# Exploring a minibinder's interface with glycine cleavage system protein H

The target was glycine cleavage system protein H from Niastella, or possibly one domain of it: MSKSKFVKRDLYYTNDHEWIDYQGSVAYVGICEFKLKGIKQVHQMLFPEMLGVMKKGEVIATIHYEDYKISIHMPVDGKIVSINEALLPEGNNLLLTQPENNGWVALIVPSQPYERKGLLQPEQYRIFTKRKF

The starting design was an 84-residue minibinder: QEEAFERRLERLLEAAAAYPIPDDKEAKQRKKSFKRKAKNILKEYKSAKSEKEYKLAELMLKNEARAFVIAAQAYLEYKYEQAQ

A model of the two together, with the target as the first chain:
Amino acid sequence: MSKSKFVKRDLYYTNDHEWIDYQGSVAYVGICEFKLKGIKQVHQMLFPEMLGVMKKGEVIATIHYEDYKISIHMPVDGKIVSINEALLPEGNNLLLTQPENNGWVALIVPSQPYERKGLLQPEQYRIFTKRKF
Amino acid sequence: QEEAFERRLERLLEAAAAYPIPDDKEAKQRKKSFKRKAKNILKEYKSAKSEKEYKLAELMLKNEARAFVIAAQAYLEYKYEQAQ
Repeated sequence: MSKSKFVKRDLYYTNDHEWIDYQGSVAYVGICEFKLKGIKQVHQMLFPEMLGVMKKGEVIATIHYEDYKISIHMPVDGKIVSINEALLPEGNNLLLTQPENNGWVALIVPSQPYERKGLLQPEQYRIFTKRKF
Repeated sequence: QEEAFERRLERLLEAAAAYPIPDDKEAKQRKKSFKRKAKNILKEYKSAKSEKEYKLAELMLKNEARAFVIAAQAYLEYKYEQAQ
């Protein structure tokens, strides 16, 4: 219905369906709806015991549902400075209902400001996941 | 009772928005983004019809306020290191 008209997003994507939204020297990181298709309920979100400085490709969170799991990876080298604790309560639907905005997973400080090498721009991601409209 | 929760959430927003920030473009934009996200969450709270929905909206707002403060602190730390 109503759009988030005044929040400018600066989005890039990984081939594993993580999104990163650059907000200056920090960035939000999450998982795209595409990766969550078919999931009816998330049993648990788990974060590694030690979060902090992470390399691109390291697991920063795991989504557990039924007998399966999906890993969310660090999109660029950086430091995790916060996680979205609203995702922690068992049985909440925030990740499934708002994965690409309020369901963000982590707040990071990239090691190289505005690092974007190897990431997909929105149009490239759309083509990568191409679907009918 | 719903009005009491709304006033509490609004005070939380005001407190977070009053957090000191540098007088520069990045800091001002981050504050604007926070205010907009907080308004959207407060709107969802006002539309909530169950205790579960109220609690979720409150938690989301608290987390956005925390994220704003942490990002502001990280930015100040970055600016300090650049000045060295």

The binder met its site with two helices. Helix 2 lay against target K5 to V7 and the loop at Q23 to S25. Helix 3 covered a largely hydrophobic patch formed by target V26, V81, W104 and L107, and reached target A86, P89 and L94.

All structures and outcomes here came from computer predictions, not measurements. Each mutant was built from and compared with the working design, the best sequence up to that point. Substitutions always refer to the binder.

## 1. R30N

Consider R30N in helix 2, where the arginine hydrogen-bonded to the backbone of target Q23. Relative to the working design, predicted affinity was lowered. The mutant could not be placed reliably on the target, so its contacts offered no explanation.

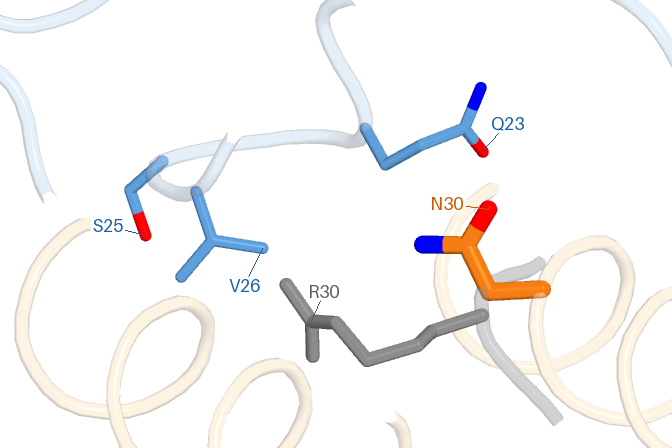
R30N beside target Q23, S25 and V26, with the old side chain gray, the new one orange and target residues blue. Dashes in these pictures mark polar contacts in a single prediction; the discussion ignores those that don't recur across predictions.

## 2. E26Q and K37R

Binder E26 lay against target G24 and hydrogen-bonded to the backbone and side chain of target S25, while binder K37 touched target V7. Once E26Q and K37R were made, the binder was predicted to grip far more loosely. No dependable complex emerged. Removing a negative charge or enlarging a positive group could each have contributed.

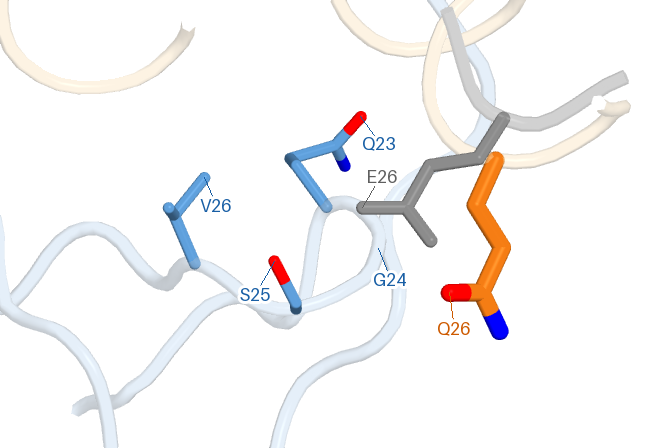
E26Q with target Q23, G24, S25 and V26.

## 3. I70F and A74M

In helix 3, I70 rested on target V81 and L107, and binder A74 grazed target V26 and V109. Together, I70F and A74M strongly disfavored predicted binding. The binder's placement became uncertain; perhaps the hydrophobic patch lacked room for one or both larger side chains.

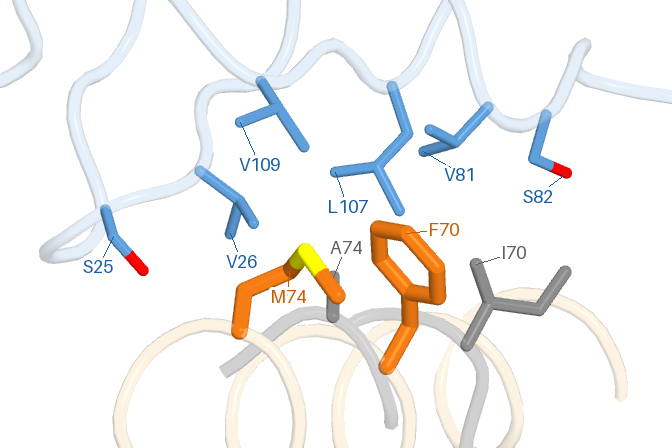
I70F and A74M with target V26, V81, L107 and V109.

## 4. R30T

Threonine, small and branched, replaced the arginine that bonded to the backbone of target Q23. The R30T form was predicted to grip about as tightly and was not kept. T30 made no lasting contact, but binder S33 gained a hydrogen bond to target Q23, and binder K37 and E64 reached target Y28. These gains may have offset the missing bond and the packing lost at target F6 and W104.

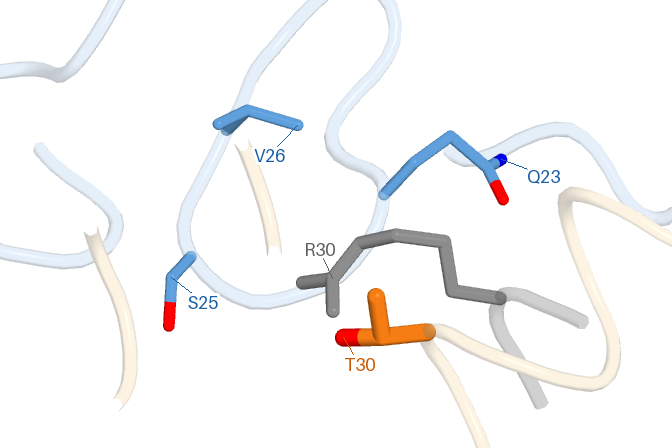
R30T with target Q23, S25 and V26.

## 5. A71L and Y75F

Binder A71 sat against target V26, and binder Y75 brushed target S25. For A71L with Y75F, the computed call was no real difference, and neither was retained. L71 spread across target Q23, V26 and Y28, while binder E26 lost its contacts with target G24 and S25. The extra packing may have been traded against that hold on the loop.

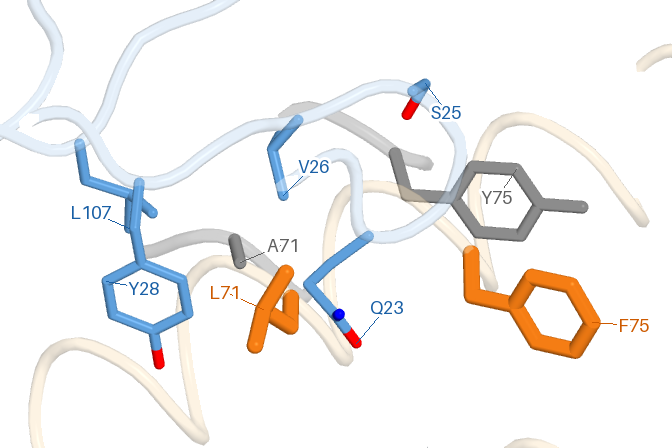
A71L and Y75F with target Q23, S25, V26 and Y28.

## 6. L59I

Consider L59I in helix 3, where the leucine leaned on target A86 and P89. Predicted affinity fell, and no trustworthy binding arrangement was found. Isoleucine branches next to the backbone, which may have suited the helix or this surface less well.

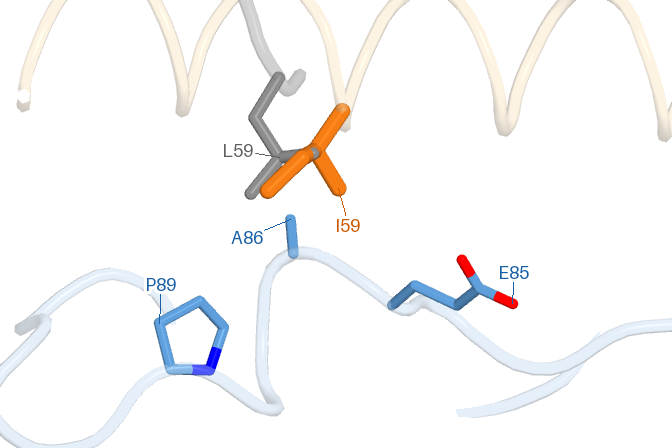
L59I with target E85, A86 and P89.

## 7. E26Y

An aromatic ring replaced the glutamate that contacted target G24 and S25. With E26Y in place, the binder was expected to hold the target much more loosely. Its position was unresolved, but a bulky, neutral tyrosine was plausibly a poor stand-in for a carboxylate beside this loop.

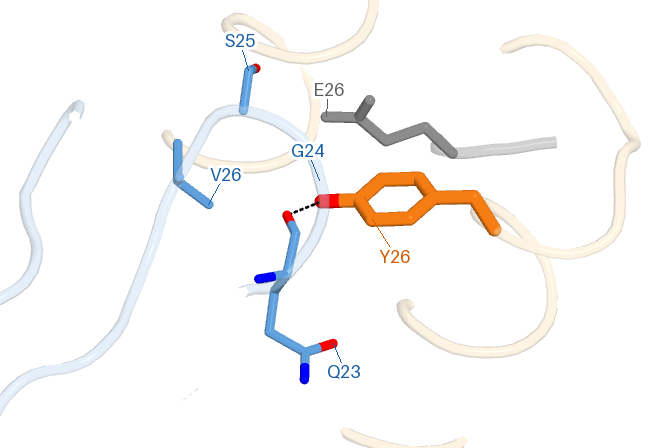
E26Y with target Q23, G24, S25 and V26.

## 8. L59F

Phenylalanine took the place of the leucine lying on target A86 and P89. L59F heavily disfavored binding in the prediction and left no reliable contacts to inspect. Hydrophobicity alone seemed insufficient here, and a rigid ring may have been hard to accommodate.

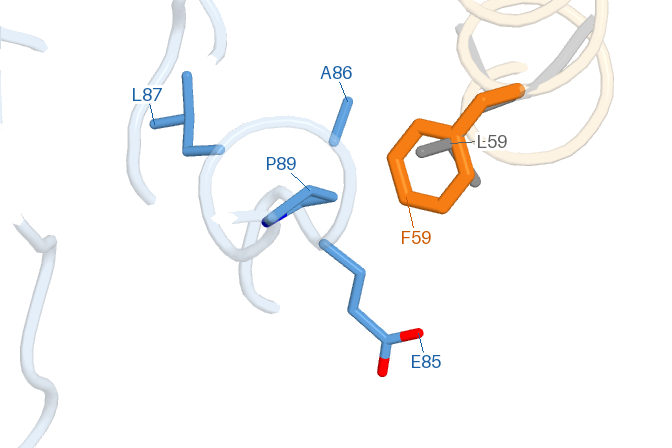
L59F, overlaid on the earlier design's pose, with target E85, A86, L87 and P89.

## 9. E26K

This substitution reversed the charge of the residue hydrogen-bonded to target S25. The E26K form was predicted to grip far less tightly, with no clear docking position. A lysine side chain is positive and cannot accept hydrogen bonds, and either difference could have mattered.

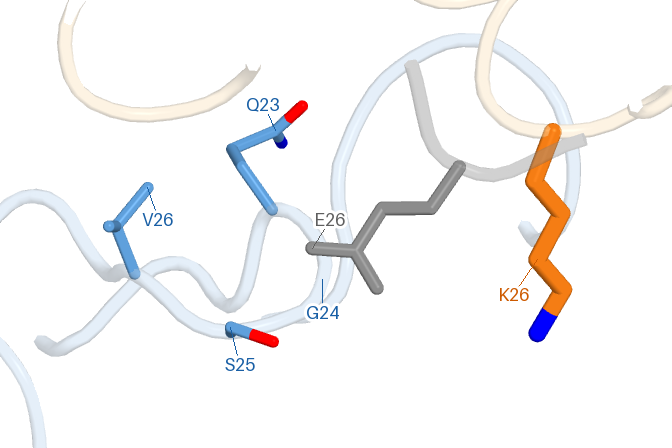
E26K with target Q23, G24, S25 and V26.

## 10. I41L

I41, in binder helix 2, made only glancing contact with target N102. For I41L, the computed call was far worse. The complex could not be modelled with confidence, and so slight an original contact did not explain so large an effect.

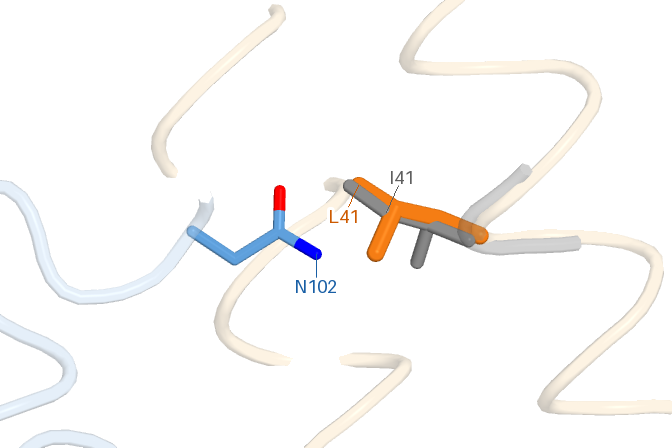
I41L, overlaid on the earlier design's pose, with target N102.

## 11. L59R

Consider L59R, which exchanged the leucine on target A86 and P89 for a long, positively charged residue. Predicted affinity rose, and this mutant became the working design. R59 touched the same two residues, so the contacts alone did not explain the gain. Its flexible, unbranched stem may have fitted better than leucine, isoleucine or phenylalanine, and its charge may have suited nearby target E85.

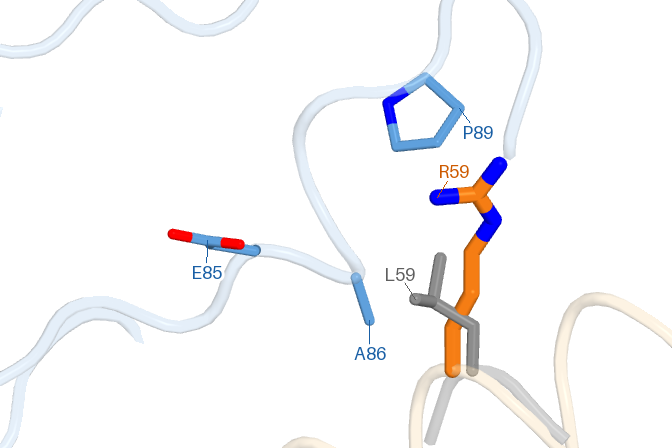
L59R with target E85, A86 and P89.

## 12. Q29R

Binder Q29, in helix 2, only skimmed target K8. Once Q29R was added to the design carrying L59R, the modelled grip became far looser, and the substitution was dropped. No convincing placement was found, leaving the cause unclear.

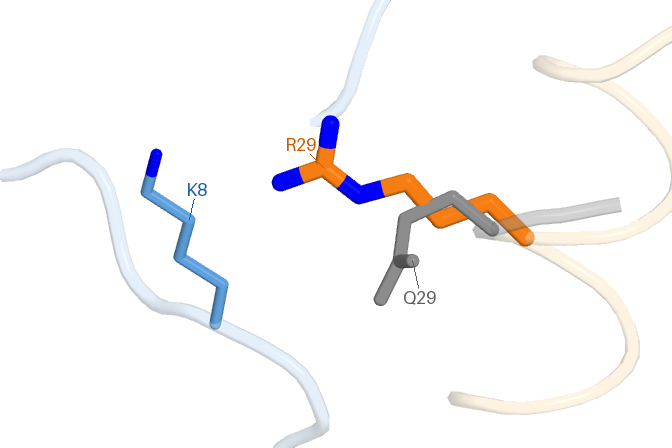
Q29R with target K8.

## 13. E26Q

E26Q, now made alone, kept the shape of the glutamate at target G24 and S25 but removed its charge. It strongly disfavored predicted binding, and the binder's location was again uncertain. Taken with tyrosine and lysine, this suggested a need for the negative charge. The hydrogen bonds seemed not to be the whole story, since mutant 5 lost them at no net cost.

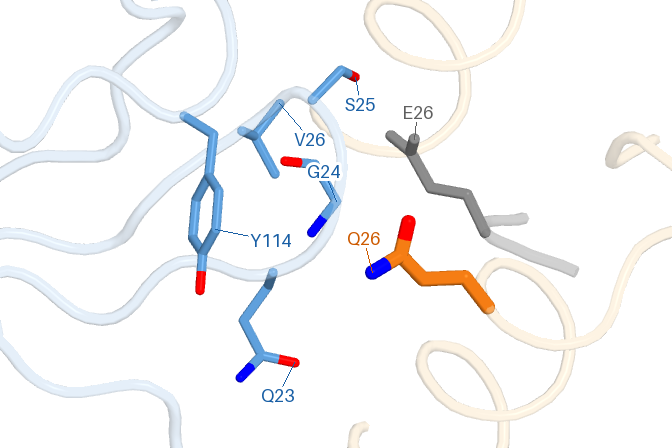
E26Q with target Q23, G24, S25, V26 and Y114.

## 14. R30L and Y78H

In the working design, R30 bonded to the backbone of target Q23 and lay against target V26, while binder Y78 rested on target P113. The form with R30L and Y78H was predicted to grip far more tightly, and both substitutions joined L59R in the working design.

L30 only grazed target Q23 and V26, and binder H78 settled against target S25. Binder R36 and K37 gained hydrogen bonds to target N101 and N102, respectively, although R36 also approached the like charge of target R9 and helix 3 lost packing at target V26 and Y28. The binder may have shifted into a better overall fit, but neither substitution could be credited separately.

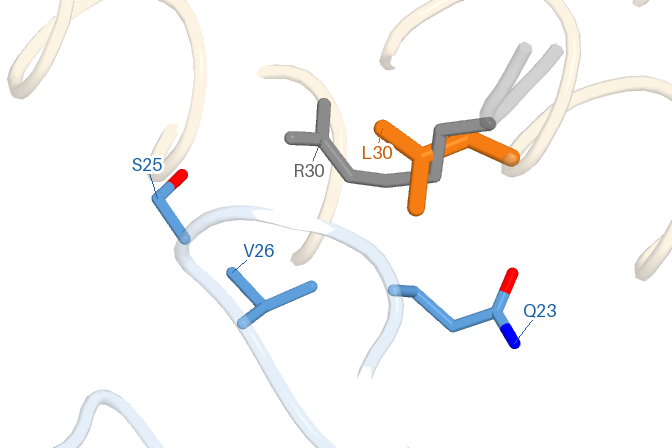
R30L with target Q23, S25 and V26.

## 15. R59K

Binder R59 now rested on target P89. For R59K, the computed call was about the same, so arginine stayed. K59 touched target A86 and hydrogen-bonded to the backbones of target E85 and L88, while binder R66 lost its salt bridge to target E85. Either long, flexible, positive side chain appeared to serve.

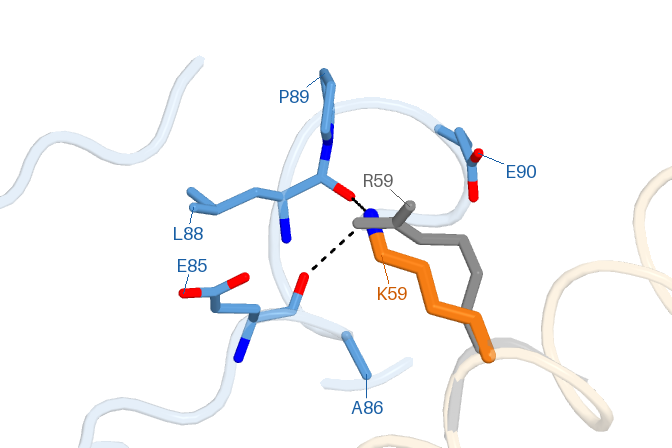
R59K with target E85, A86, L88 and P89.

## 16. E10N and E64S

Consider E10N with E64S. Binder E10, in helix 1, had no regular contact with the target, whereas binder E64 lay against target W104 and hydrogen-bonded to it. Predicted affinity was essentially unchanged, and neither substitution was kept.

Neither new residue engaged the target steadily. Binder K37 and N40 lost hydrogen bonds, while binder S33 and E44 gained them to target Q23 and Q98, respectively. This polar network seemed able to rearrange and compensate.

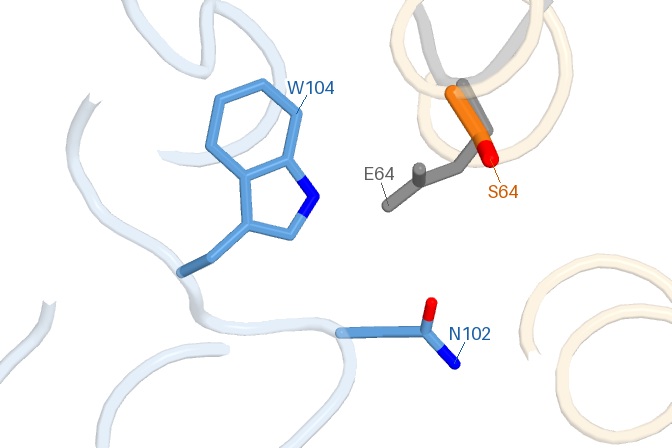
E64S with target N102 and W104.

## 17. Q29R

In the current working design, Q29 lightly touched target Y22, Q23 and G24. Once Q29R was made, the binder was predicted to grip more tightly, and the substitution was kept. R29 hydrogen-bonded to the backbone of target K8 and lay against target Q23. Binder E26 also gained packing with target Q23, as did binder R36 with target R9.

The same substitution had fared far worse in mutant 12. Only R30L and Y78H distinguished the two backgrounds, so one or both probably positioned the arginine where it could find a partner.

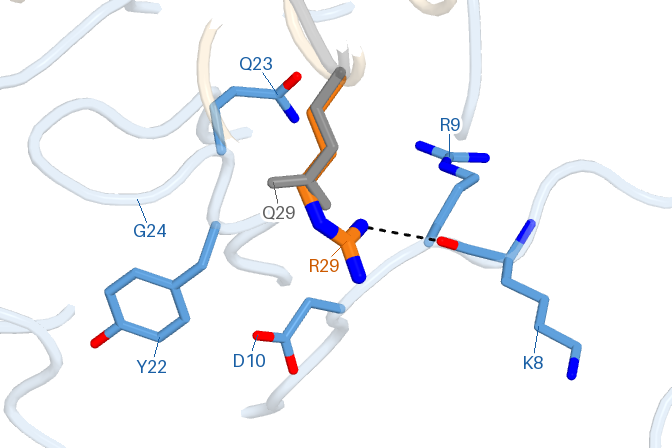
Q29R with target K8, R9, Y22, Q23 and G24.

## The resulting design and what the target favored

The best design was mutant 17, carrying Q29R, R30L, L59R and Y78H: QEEAFERRLERLLEAAAAYPIPDDKEAKRLKKSFKRKAKNILKEYKSAKSEKEYKLAERMLKNEARAFVIAAQAYLEHKYEQAQ

Its interface was modelled with confidence, and its predicted binding was far better than that of the starting design.

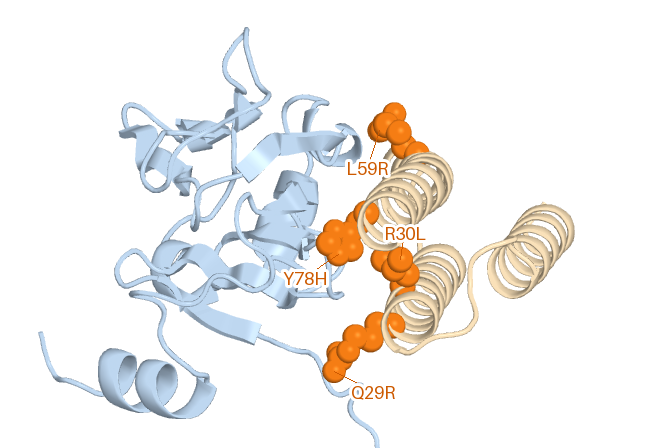
The whole final complex, with the target pale blue, the binder pale orange and the side chains that differ from the start as orange spheres.

In the final model, helix 3 supplied hydrophobic packing: M60 on target L94, A67 on target W104, I70 on target V81 and L107, and A71 on target L107. Polar contacts surrounded it, with binder N40 bonding to target Q98 and N102, binder N63 to target N84 and E85, and binder R66 forming a salt bridge with target E85.

On the binder, the predictions favored glutamate at 26 beside target S25, and arginine or lysine at 59 near target A86 and P89. They favored leucine at 30 and histidine at 78 as a pair, and arginine at 29 only once that pair was present. Binder positions 64, 71 and 75 tolerated the combinations tried.

The predictions argued against neutralizing or reversing the charge at binder position 26, placing isoleucine or phenylalanine at 59, enlarging 70 and 74 together, and making R30N or even the conservative I41L.